Interviewer: Let's open on the starting nanobody and how it sits on its target, a guanylate kinase-like domain-containing protein from Ralstonia solanacearum.
Target sequence: MLIGGRSGCGKTSLVNALVLAHPQVYARVPSFTSRARRPGEGDTEYKFVTRDEMRGMHKRGELFSLDEAYGEYYGMSRREIENILAGGRFAAKEMHAKNHAVVRSTMPGTISVLLQLADERWENERGDFDPIRARRLAQDRQYYASLDLEQFEIVHRIAIGETPNVTAEILHVRLQMFRASHQQVCVTQDS
Starting nanobody sequence: QVQLVESGGGSVQAGGSLRLSCAASGSISDFLTLAWFRQAPGKGREGVAVIAYRVYYADAVKGRFTISQDNAKNTLYLQMNSLKPEDTAMYYCAASRFINRRSGKILFGPDDYWGQGTQVTVSS

Predicted starting complex, target first:
């Protein structure tokens, strides 16, 4: 299961909330990166390794994929993903929507979720002074505004004031609906 | 807290027309998915028409029914033309802050917003 959405929409907080509330249903996918640890960053999202370590892990088949962004490597533990799935849990990962297609091609049962904000005004003004970061945020916003929504099994518009814990419970109900016993199906197949 | 209230139901002869309305107490533009469902006596509730990123219709109503929305009036509509006795049912509007898809179908859950329903009866 992949959680997409623009930067600052709460993807990481949602994955944390799902795993904390329902640990028997969801597990966070262990991830590795060669980028430097940021000040105050723990090990929750990433295990920090060298570029050479990432290449070695990839050569040994220990990574599900080896992605490169901004001159650094990113990868998910293949063995840990397999263990999570064998235990009957969702393997949960926040991931930019541009990368969901690669994961789906490798793992066809992947569920893609997109988060949208109900009101984008509060983030449009300025959050930081860095013009490079501001440009990247604008490009990211443009990417998600033109995105084909058909690639996602779930799209959720987050209400103003909706907390990550509330979003997690709502999403949990929606993921349960994929287990086939739910009613209230509004039909149409376009072929 | 959005409340949905249906109106425009009634009795009509086969071949007739009705227009159902669903008034929302809040902004209808906040929802990603708006739909009409129906339930005939002794049957399960079934989807009739939905507005999501596209408009979809059940096969039984294609070409006869039209779903539309008016965001300024916070109202969802179902125009029903060429009505048949098998269209007799309680009609419900529904709204969701989700698009939730499985196998080409759009799913609604009990946590979504539902109206109380309006009866449509088509006599031959």
């Amino acid at each position: 299961m992949l959680i997409g959405g623009r930067s600052g929409c709460g993807k990481t907080s949602l994955v944390n909330a799902l795993v904390l509330a329902h640990p028997q249903v969801y597990a966070r996918v262990p991830s590795f990166t060669s980028r430097a640890r940021r000040p105050g960053e723990g090990d929750t999202e990433y295990k920090f390794v060298t570029r050479d370590e990432m290449r070695g892990m990839h050569k040994r088949g220990e990574l599900f994929s080896l992605d490169e962004a901004y001159g650094e490597y990113y990868g998910m533990s293949r063995r840990e993903i397999e263990n999570i799935l064998a235990g009957g849990r969702f393997a949960a990962k926040e991931m930019h929507a541009k990368n969901h297609a690669v994961v789906r091609s490798t793992m066809p049962g992947t569920i893609s979720v997109l988060l949208q904000l109900a009101d984008e005004r509060w983030e449009n003004e300025r959050g930081d002074f860095d013009p490079i970061r501001a440009r990247r945020l604008a490009q990211d916003r443009q990417y998600y505004a033109s995105l084909d929504l058909e690639q996602f099994e779930i799209v959720h518009r987050i209400a103003i004031g909706e907390t990550p814990n509330v979003t997690a419970e709502i999403l949990h109900v929606r993921l349960q609906m994929f287990r086939a016993s739910h009613q209230q199906v509004c039909v149409t197949q376009d072929s | 807290q959005v409340q949905l209230v249906e109106s425009g139901g009634g009795s009509v002869q086969a071949g007739g027309s009705l227009r159902l309305s669903c008034a929302a107490s809040g902004s209808i533009s906040d929802f990603l998915t708006l739909a009409w469902f129906r339930q005939a006596p002794g049957k399960g509730r079934e989807g009739v028409a939905v507005i999501a990123y596209r408009v979809y219709y059940a096969d039984a109503v294609k070409g006869r029914f039209t779903i539309s929305q008016d965001n300024a009036k916070n109202t969802l509509y179902l125009q029903m033309n060429s009505l048949k006795p098998e269209d007799t049912a309680m009609y419900y509007c529904a709204a969701s802050r989700f698009i939730n898809r499985r196998s080409g179908k759009i799913l609604f859950g009990p946590d979504d917003y539902w109206g109380q329903g309006t009866q449509v009866t088509v006599s031959s």
Where does the binder make contact?

Designer: Mostly through CDR3, the long third loop, with residues numbered straight along the chain shown. In the model, the backbones of the binder's Arg97 and Ile99 pair with the target strand at Arg157 and Val155, and those of Ile106 and Phe108 pair with a second strand at Cys186 and Gln184. Between them, Phe98 rests on target residues Ile154, His156, Ile170 and Arg174, while Asp111 and Asp112 both form salt bridges with Arg174. CDR1 adds Leu32, against Val155, His156 and Arg157. CDR2 adds Tyr53, on Leu149 and Glu150. All of this is computed: the structures are models, and the binding outcomes are estimates from predicted interfaces that nobody has measured.

Interviewer: The first step is R97W, in CDR3. What does tryptophan do there?

Designer: Predicted affinity is lower, so the starting design stays the baseline. Arg97 pairs with the target's Arg157 through its backbone, also reaches that residue's backbone with its side chain, and lies against Ala159. With Trp97, the model gives no reliable placement for the residue. One plausible reason is that the bulky, uncharged ring cannot replace arginine's hydrogen bonding.

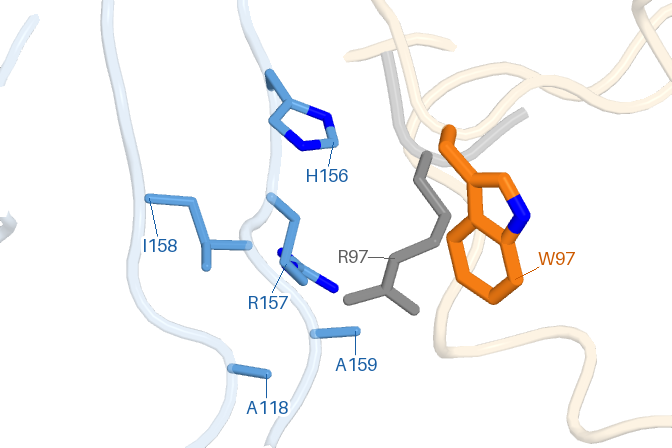
R97W in close-up, with the old side chain in gray, the new one in orange and target residues including His156, Arg157 and Ala159 in blue. The close-ups each come from a single predicted structure, whose polar contacts are dashed; the description keeps to bonds found in a majority of the models.

Interviewer: Next is D112V, near the end of CDR3. That removes a negative charge facing the target's Arg174.

Designer: Predicted binding is stronger, and D112V is carried into the new baseline. Asp112 has a salt bridge with Arg174, whereas Val112 only grazes it. Other binder residues take up the arginine: Ser96 and Asn100 now hydrogen-bond to it, as does the backbone of Leu107. Those new bonds may make up for the lost charge pair, especially as the neighboring Asp111 is still there.

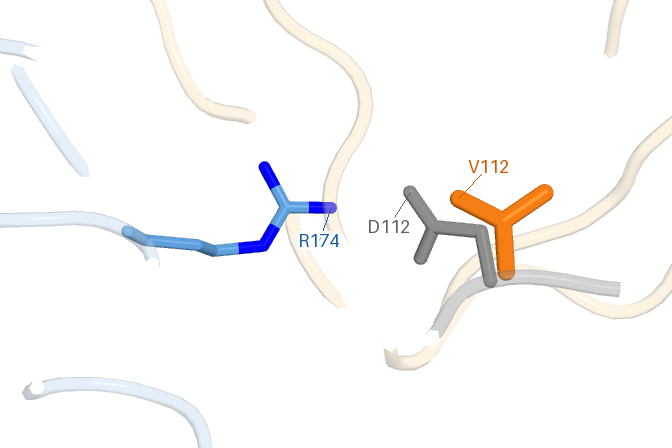
D112V in close-up, beside the target's Arg174.

Interviewer: Now CDR1, with L32D. How does an acidic residue fare in Leu32's place?

Designer: Predicted affinity falls sharply, and the baseline is unchanged. Leu32 lies against the target's Val155, His156 and Arg157, but Asp32 has no dependable position in the model. The likely problem is that a small charged group gives up leucine's nonpolar contact.

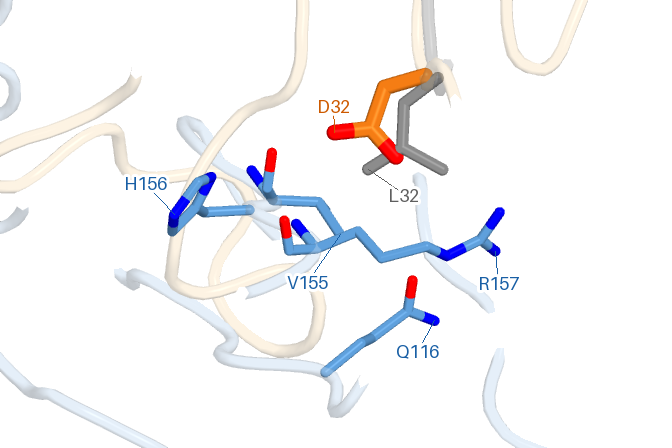
L32D laid onto the earlier design's pose, near target residues Val155, His156 and Arg157.

Interviewer: The same position again, this time as L32Y. Tyrosine is at least large and aromatic.

Designer: Predicted binding is again much weaker, so Leu32 remains in the baseline. Tyr32 is not placed with confidence either, and leucine's contacts with Val155, His156 and Arg157 cannot be counted on. Tyrosine's extra size and its polar hydroxyl may suit this spot poorly.

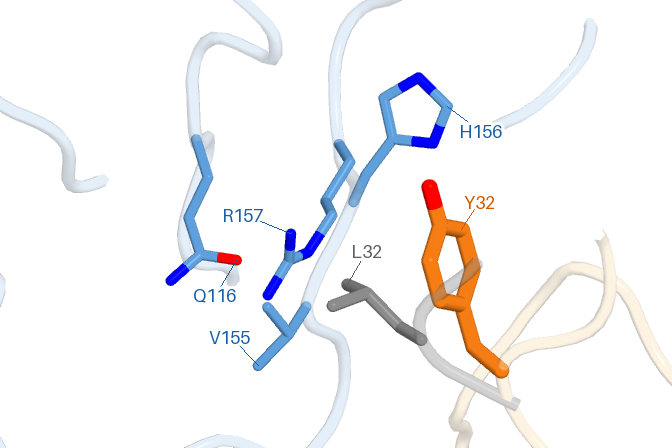
L32Y in close-up, with Gln116, Val155, His156 and Arg157 of the target.

Interviewer: Back to CDR3 for N100S, a polar residue swapped for a smaller polar one.

Designer: Predicted affinity rises, and N100S joins the baseline. Asn100 hydrogen-bonds to the target's Arg174 and touches Ile154. Ser100 keeps the hydrogen bond and rests on Phe178 instead. Elsewhere, the binder's Tyr53 gains a hydrogen bond to the backbone of Glu153, and Leu107 gains contact with Gln183. It seems that a short polar side chain is enough for Arg174 here.

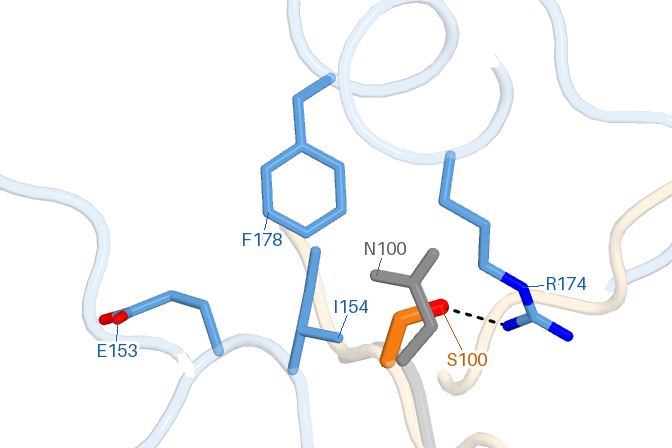
N100S in close-up, near the target's Glu153, Ile154, Arg174 and Phe178.

Interviewer: The next step makes three substitutions at once: R97L, I99Y and V112D. The last restores the original aspartate.

Designer: Predicted binding is stronger, and all three go into the baseline. Leu97 keeps a backbone hydrogen bond to His156 but loses arginine's links to Arg157. Tyr99 keeps its backbone pairing with Val155 and adds contact with Leu149 and Val155, while Asp112 regains its salt bridge with Arg174. Tyr56 also gains a hydrogen bond to Glu150, although Tyr53 loses its bonds to the backbones of Phe152 and Glu153. Tyrosine's larger aromatic surface may help, but the step cannot say which substitution matters most.

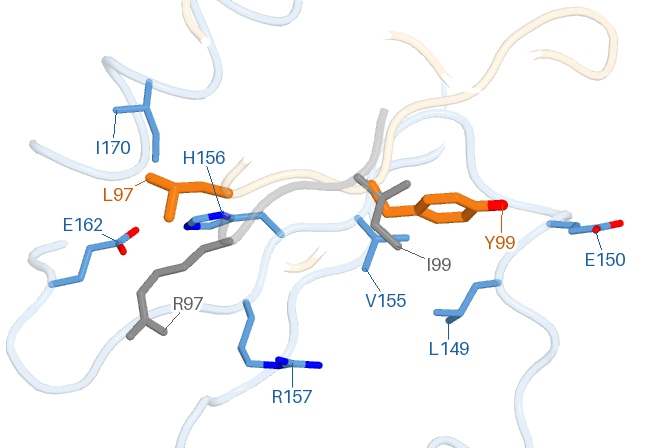
R97L and I99Y in close-up, near target residues Leu149, Val155, His156 and Arg157.

Interviewer: Y53G in CDR2 strips a side chain away entirely. Does the interface notice?

Designer: It does: predicted affinity is lower, and the baseline keeps Tyr53. That tyrosine hydrogen-bonds to the target's Asp148 and covers Leu149 and Glu150. Gly53 has no lasting contact with the target, and Tyr99's added contact with Glu150 does not make up the difference. The simplest inference is that glycine has no side chain to do the work.

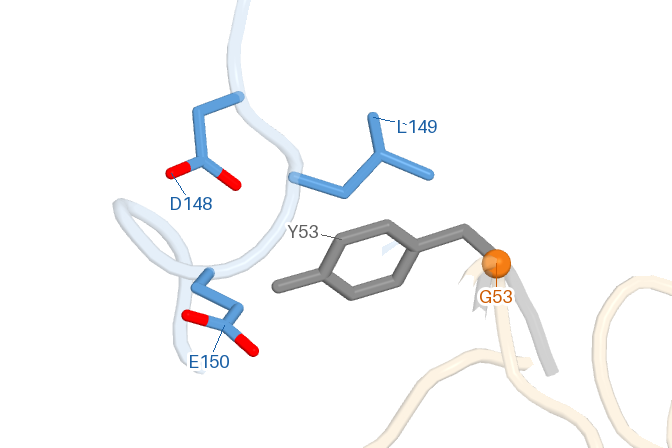
Y53G in close-up, beside Asp148, Leu149 and Glu150 of the target.

Interviewer: Then F108I, late in CDR3. One nonpolar residue replaces another.

Designer: Predicted binding is much weaker, and Phe108 stays in the baseline. The contacts don't explain this. Phe108 makes only slight contact with Met177, Gln183 and Gln184, while Ile108 actually gains a backbone pairing with Gln184.

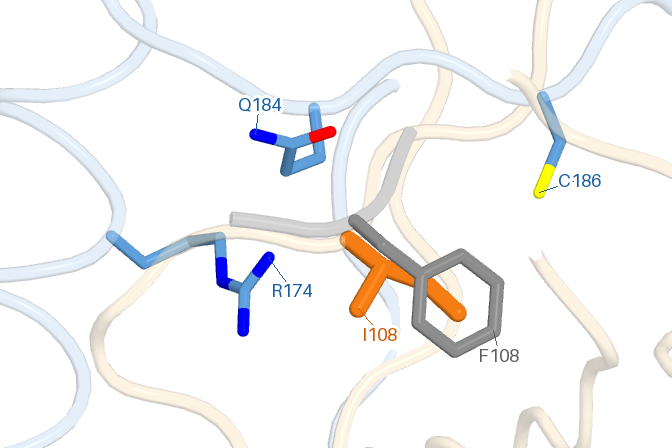
F108I in close-up, with the target's Arg174, Gln184 and Cys186.

Interviewer: Another triple: Y99G, R101I and F108M, all in CDR3.

Designer: Predicted affinity drops a great deal, so the baseline stands. Before the change, Tyr99 covers Leu149 and Val155, and Arg101 reaches the backbone of Glu150 with its side chain while its own backbone pairs with Glu153. None of the three new residues has a trustworthy position in the model. Losing tyrosine's bulk and arginine's hydrogen bonding could both hurt, but the blame cannot be divided.

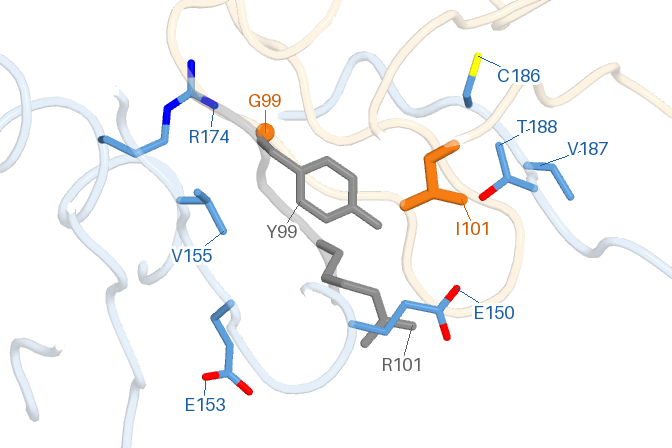
Y99G and R101I laid onto the earlier design's pose, near Glu150, Glu153 and Val155 of the target.

Interviewer: Now L97R, Y99I and S100I together. Two of those bring back starting residues, and Ile100 is new.

Designer: Predicted binding is far weaker, and none of them is kept. Arg97 recovers its backbone pairing with Arg157, and Ile99 keeps the one with Val155 but loses tyrosine's contact with Leu149. Ile100 touches Ile154, Arg174 and Phe178, yet serine's hydrogen bond to Arg174 is gone. Tyr56 also loses its bond to Glu150. Swapping polar groups for nonpolar ones may be costly here, though the three effects cannot be separated.

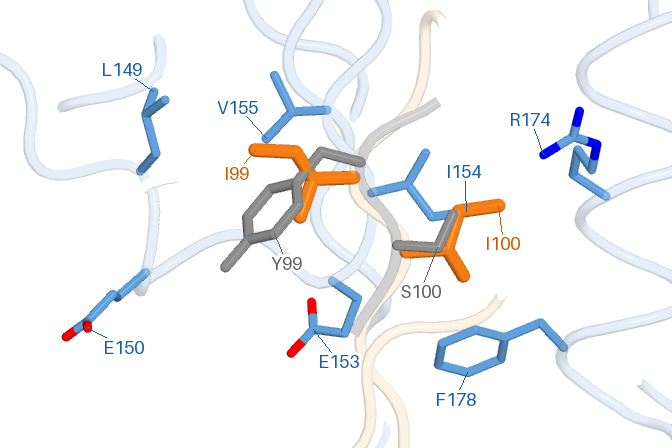
Y99I and S100I in close-up, near Leu149, Val155, Arg174 and Phe178 of the target.

Interviewer: The next combination is Y57G in CDR2 with R101I and F108T in CDR3.

Designer: Predicted affinity is much lower, and the baseline doesn't move. Tyr57 has no steady contact to lose, but Arg101 has its hydrogen bonds to Glu150 and Glu153. All three replacements lack a confident placement. Isoleucine cannot make arginine's side-chain hydrogen bond, which may contribute, but no single substitution can be held responsible.

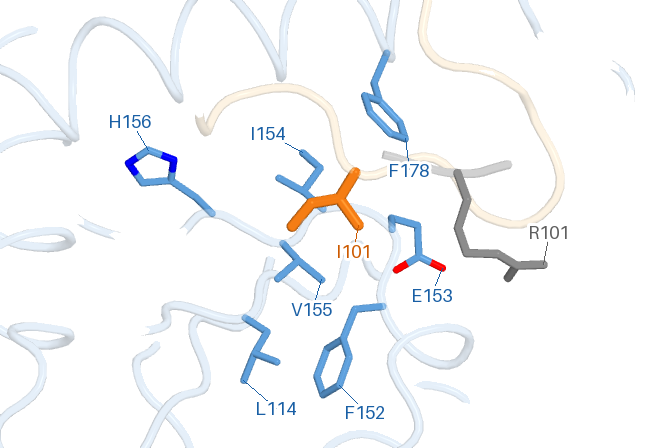
R101I laid onto the earlier design's pose, with target residues including Phe152, Glu153 and Ile154.

Interviewer: Y57D tests position 57 alone. If Tyr57 isn't touching the target, is it free to change?

Designer: Apparently not: predicted binding is weaker, and Tyr57 stays. Asp57 only brushes the target's Thr188, and the binder's Gly47 gains a backbone pairing with Cys186. Nothing in those contacts accounts for the decline.

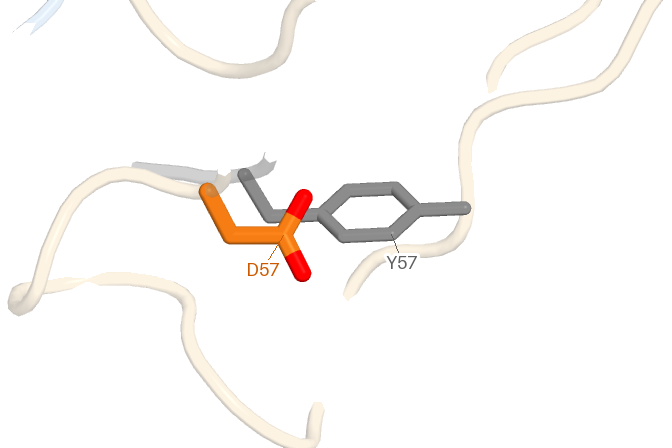
Y57D in close-up, with no target residue close enough to be drawn.

Interviewer: Next come Y56T, F98M and Y99F, in one step.

Designer: Predicted affinity falls, and the baseline is retained. Thr56 trades tyrosine's hydrogen bond to Glu150 for contact with Gln189. Met98 still covers His156, Ile170 and Arg174 but leaves Ile154 and Leu171. Phe99 keeps its place on Val155 and loses Leu149. Less contact overall is a reasonable suspect, with no way to rank the three.

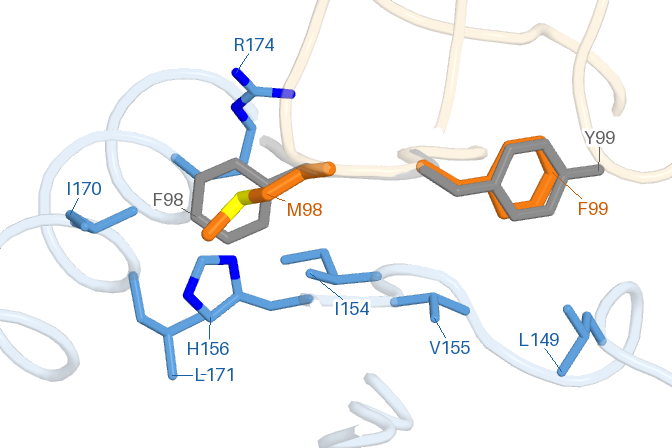
F98M and Y99F in close-up, near Leu149, Ile154, Val155 and Leu171 of the target.

Interviewer: L107F puts a larger nonpolar residue in CDR3. Does the extra surface pay?

Designer: No, predicted binding is weaker, and Leu107 remains in the baseline. That comes despite broader contact: Leu107 rests on Phe178 alone, whereas Phe107 touches Arg174, Met177 and Phe178. The contacts leave the result unexplained.

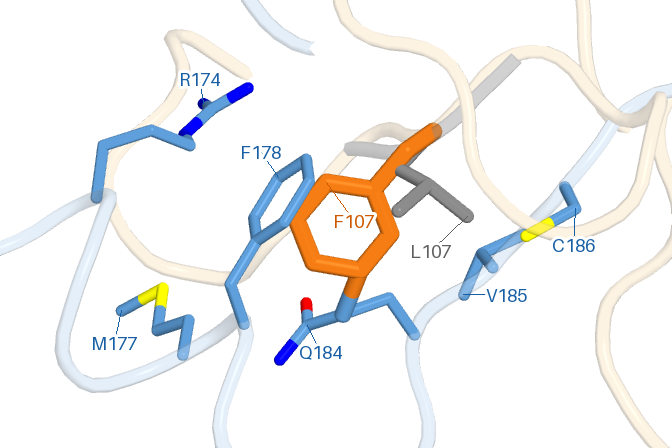
L107F in close-up, with Arg174, Met177 and Phe178 of the target.

Interviewer: And its neighbor, I106Y?

Designer: Predicted affinity is far lower, so Ile106 stays. It makes only light contact with Val185 and Cys186, and Tyr106 gains a backbone pairing with Val187. Meanwhile, Leu97 loses its backbone bond to His156, and Phe98 loses Ile154 and Leu171. Tyrosine's bulk may disturb the rest of the loop.

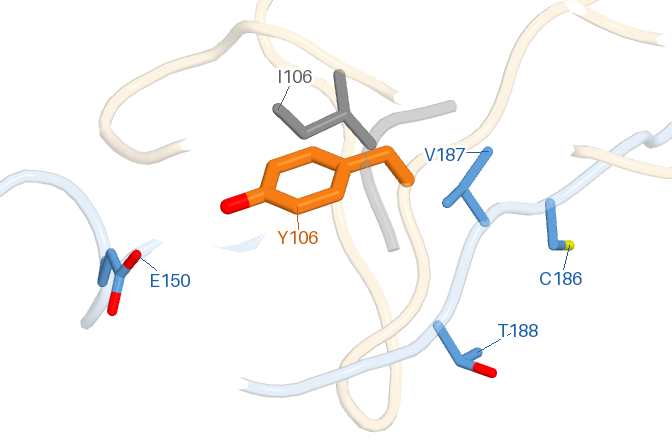
I106Y in close-up, near the target's Glu150, Cys186, Val187 and Thr188.

Interviewer: Position 32 comes up once more with L32A, which stays nonpolar but shrinks.

Designer: Predicted binding weakens greatly, and the baseline keeps Leu32. Ala32 has no steady contact with the target, so leucine's hold on Val155, His156 and Arg157 disappears. Arg102 also loses its side-chain bond to the backbone of Phe178. Alanine is probably just too small.

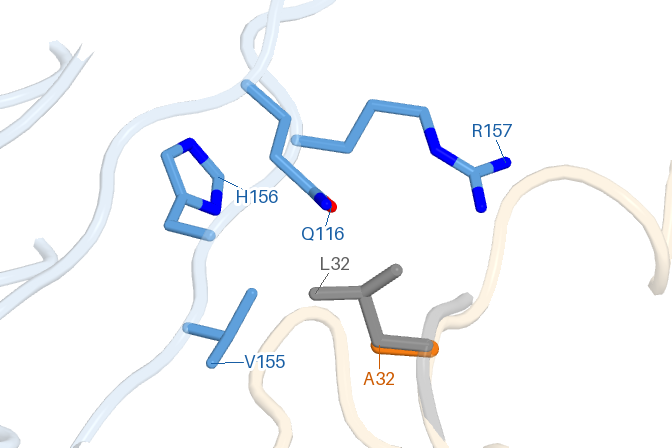
L32A in close-up, with Gln116, Val155, His156 and Arg157 of the target.

Interviewer: What about F98T, at the middle of the CDR3 contact?

Designer: Predicted affinity declines, and Phe98 is kept. Thr98 gains a hydrogen bond to His156 and still touches Arg174, but it gives up Ile154, Ile170 and Leu171. A small, partly polar side chain likely covers those nonpolar residues less well than phenylalanine's ring.

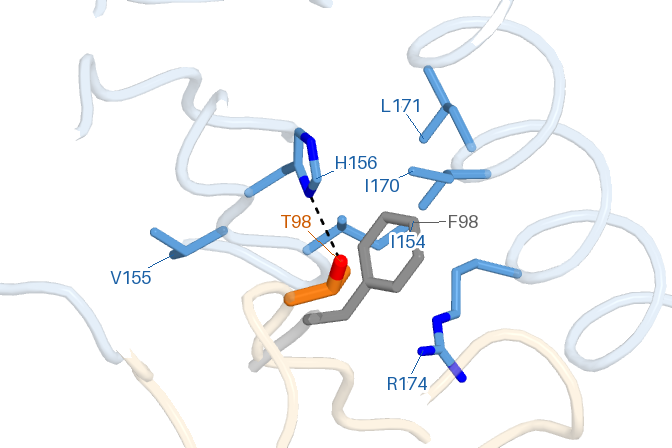
F98T in close-up, near Ile154, His156, Ile170 and Leu171 of the target.

Interviewer: So which design ends up best?

Designer: The one from the R97L, I99Y and V112D step, which also carries N100S. Asp112 is back to its starting identity, so the net changes are R97L, I99Y and N100S. Its predicted binding is much stronger than the starting design's, though the modelled interface is only moderately confident.
Final nanobody sequence: QVQLVESGGGSVQAGGSLRLSCAASGSISDFLTLAWFRQAPGKGREGVAVIAYRVYYADAVKGRFTISQDNAKNTLYLQMNSLKPEDTAMYYCAASLFYSRRSGKILFGPDDYWGQGTQVTVSS

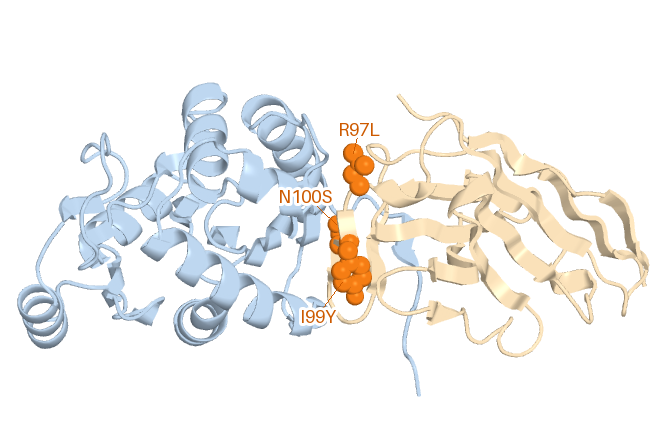
The whole final complex, with the target in pale blue, the binder in pale orange and the side chains that differ from the start, at 97, 99 and 100, as orange spheres.

Interviewer: What does this target want from a binder?

Designer: The predictions favor a nonpolar core. At 32 they favor leucine, since aspartate, tyrosine and alanine all do much worse. At 98 they favor phenylalanine, which covers Ile154, Ile170 and Leu171: threonine alone is worse, and methionine is worse in a combination.

Around that core, they favor tyrosine at 53, against Asp148, Leu149 and Glu150. Tyrosine at 99 looks useful too, but every test there comes with other substitutions. The same doubt covers leucine at 97, arginine at 101 and tyrosine at 56.

Arg174 calls for polar or acidic partners. Serine at 100 is favored over asparagine, and isoleucine there appears only in a losing combination. Position 112 is less settled: valine helps in one background, while aspartate returns as part of a better trio.

The predictions also advise against altering 57, 106, 107 or 108 casually. Each tested change there lowers predicted affinity, alone or in combination, even where the contacts look minor or increase. More contact isn't automatically better.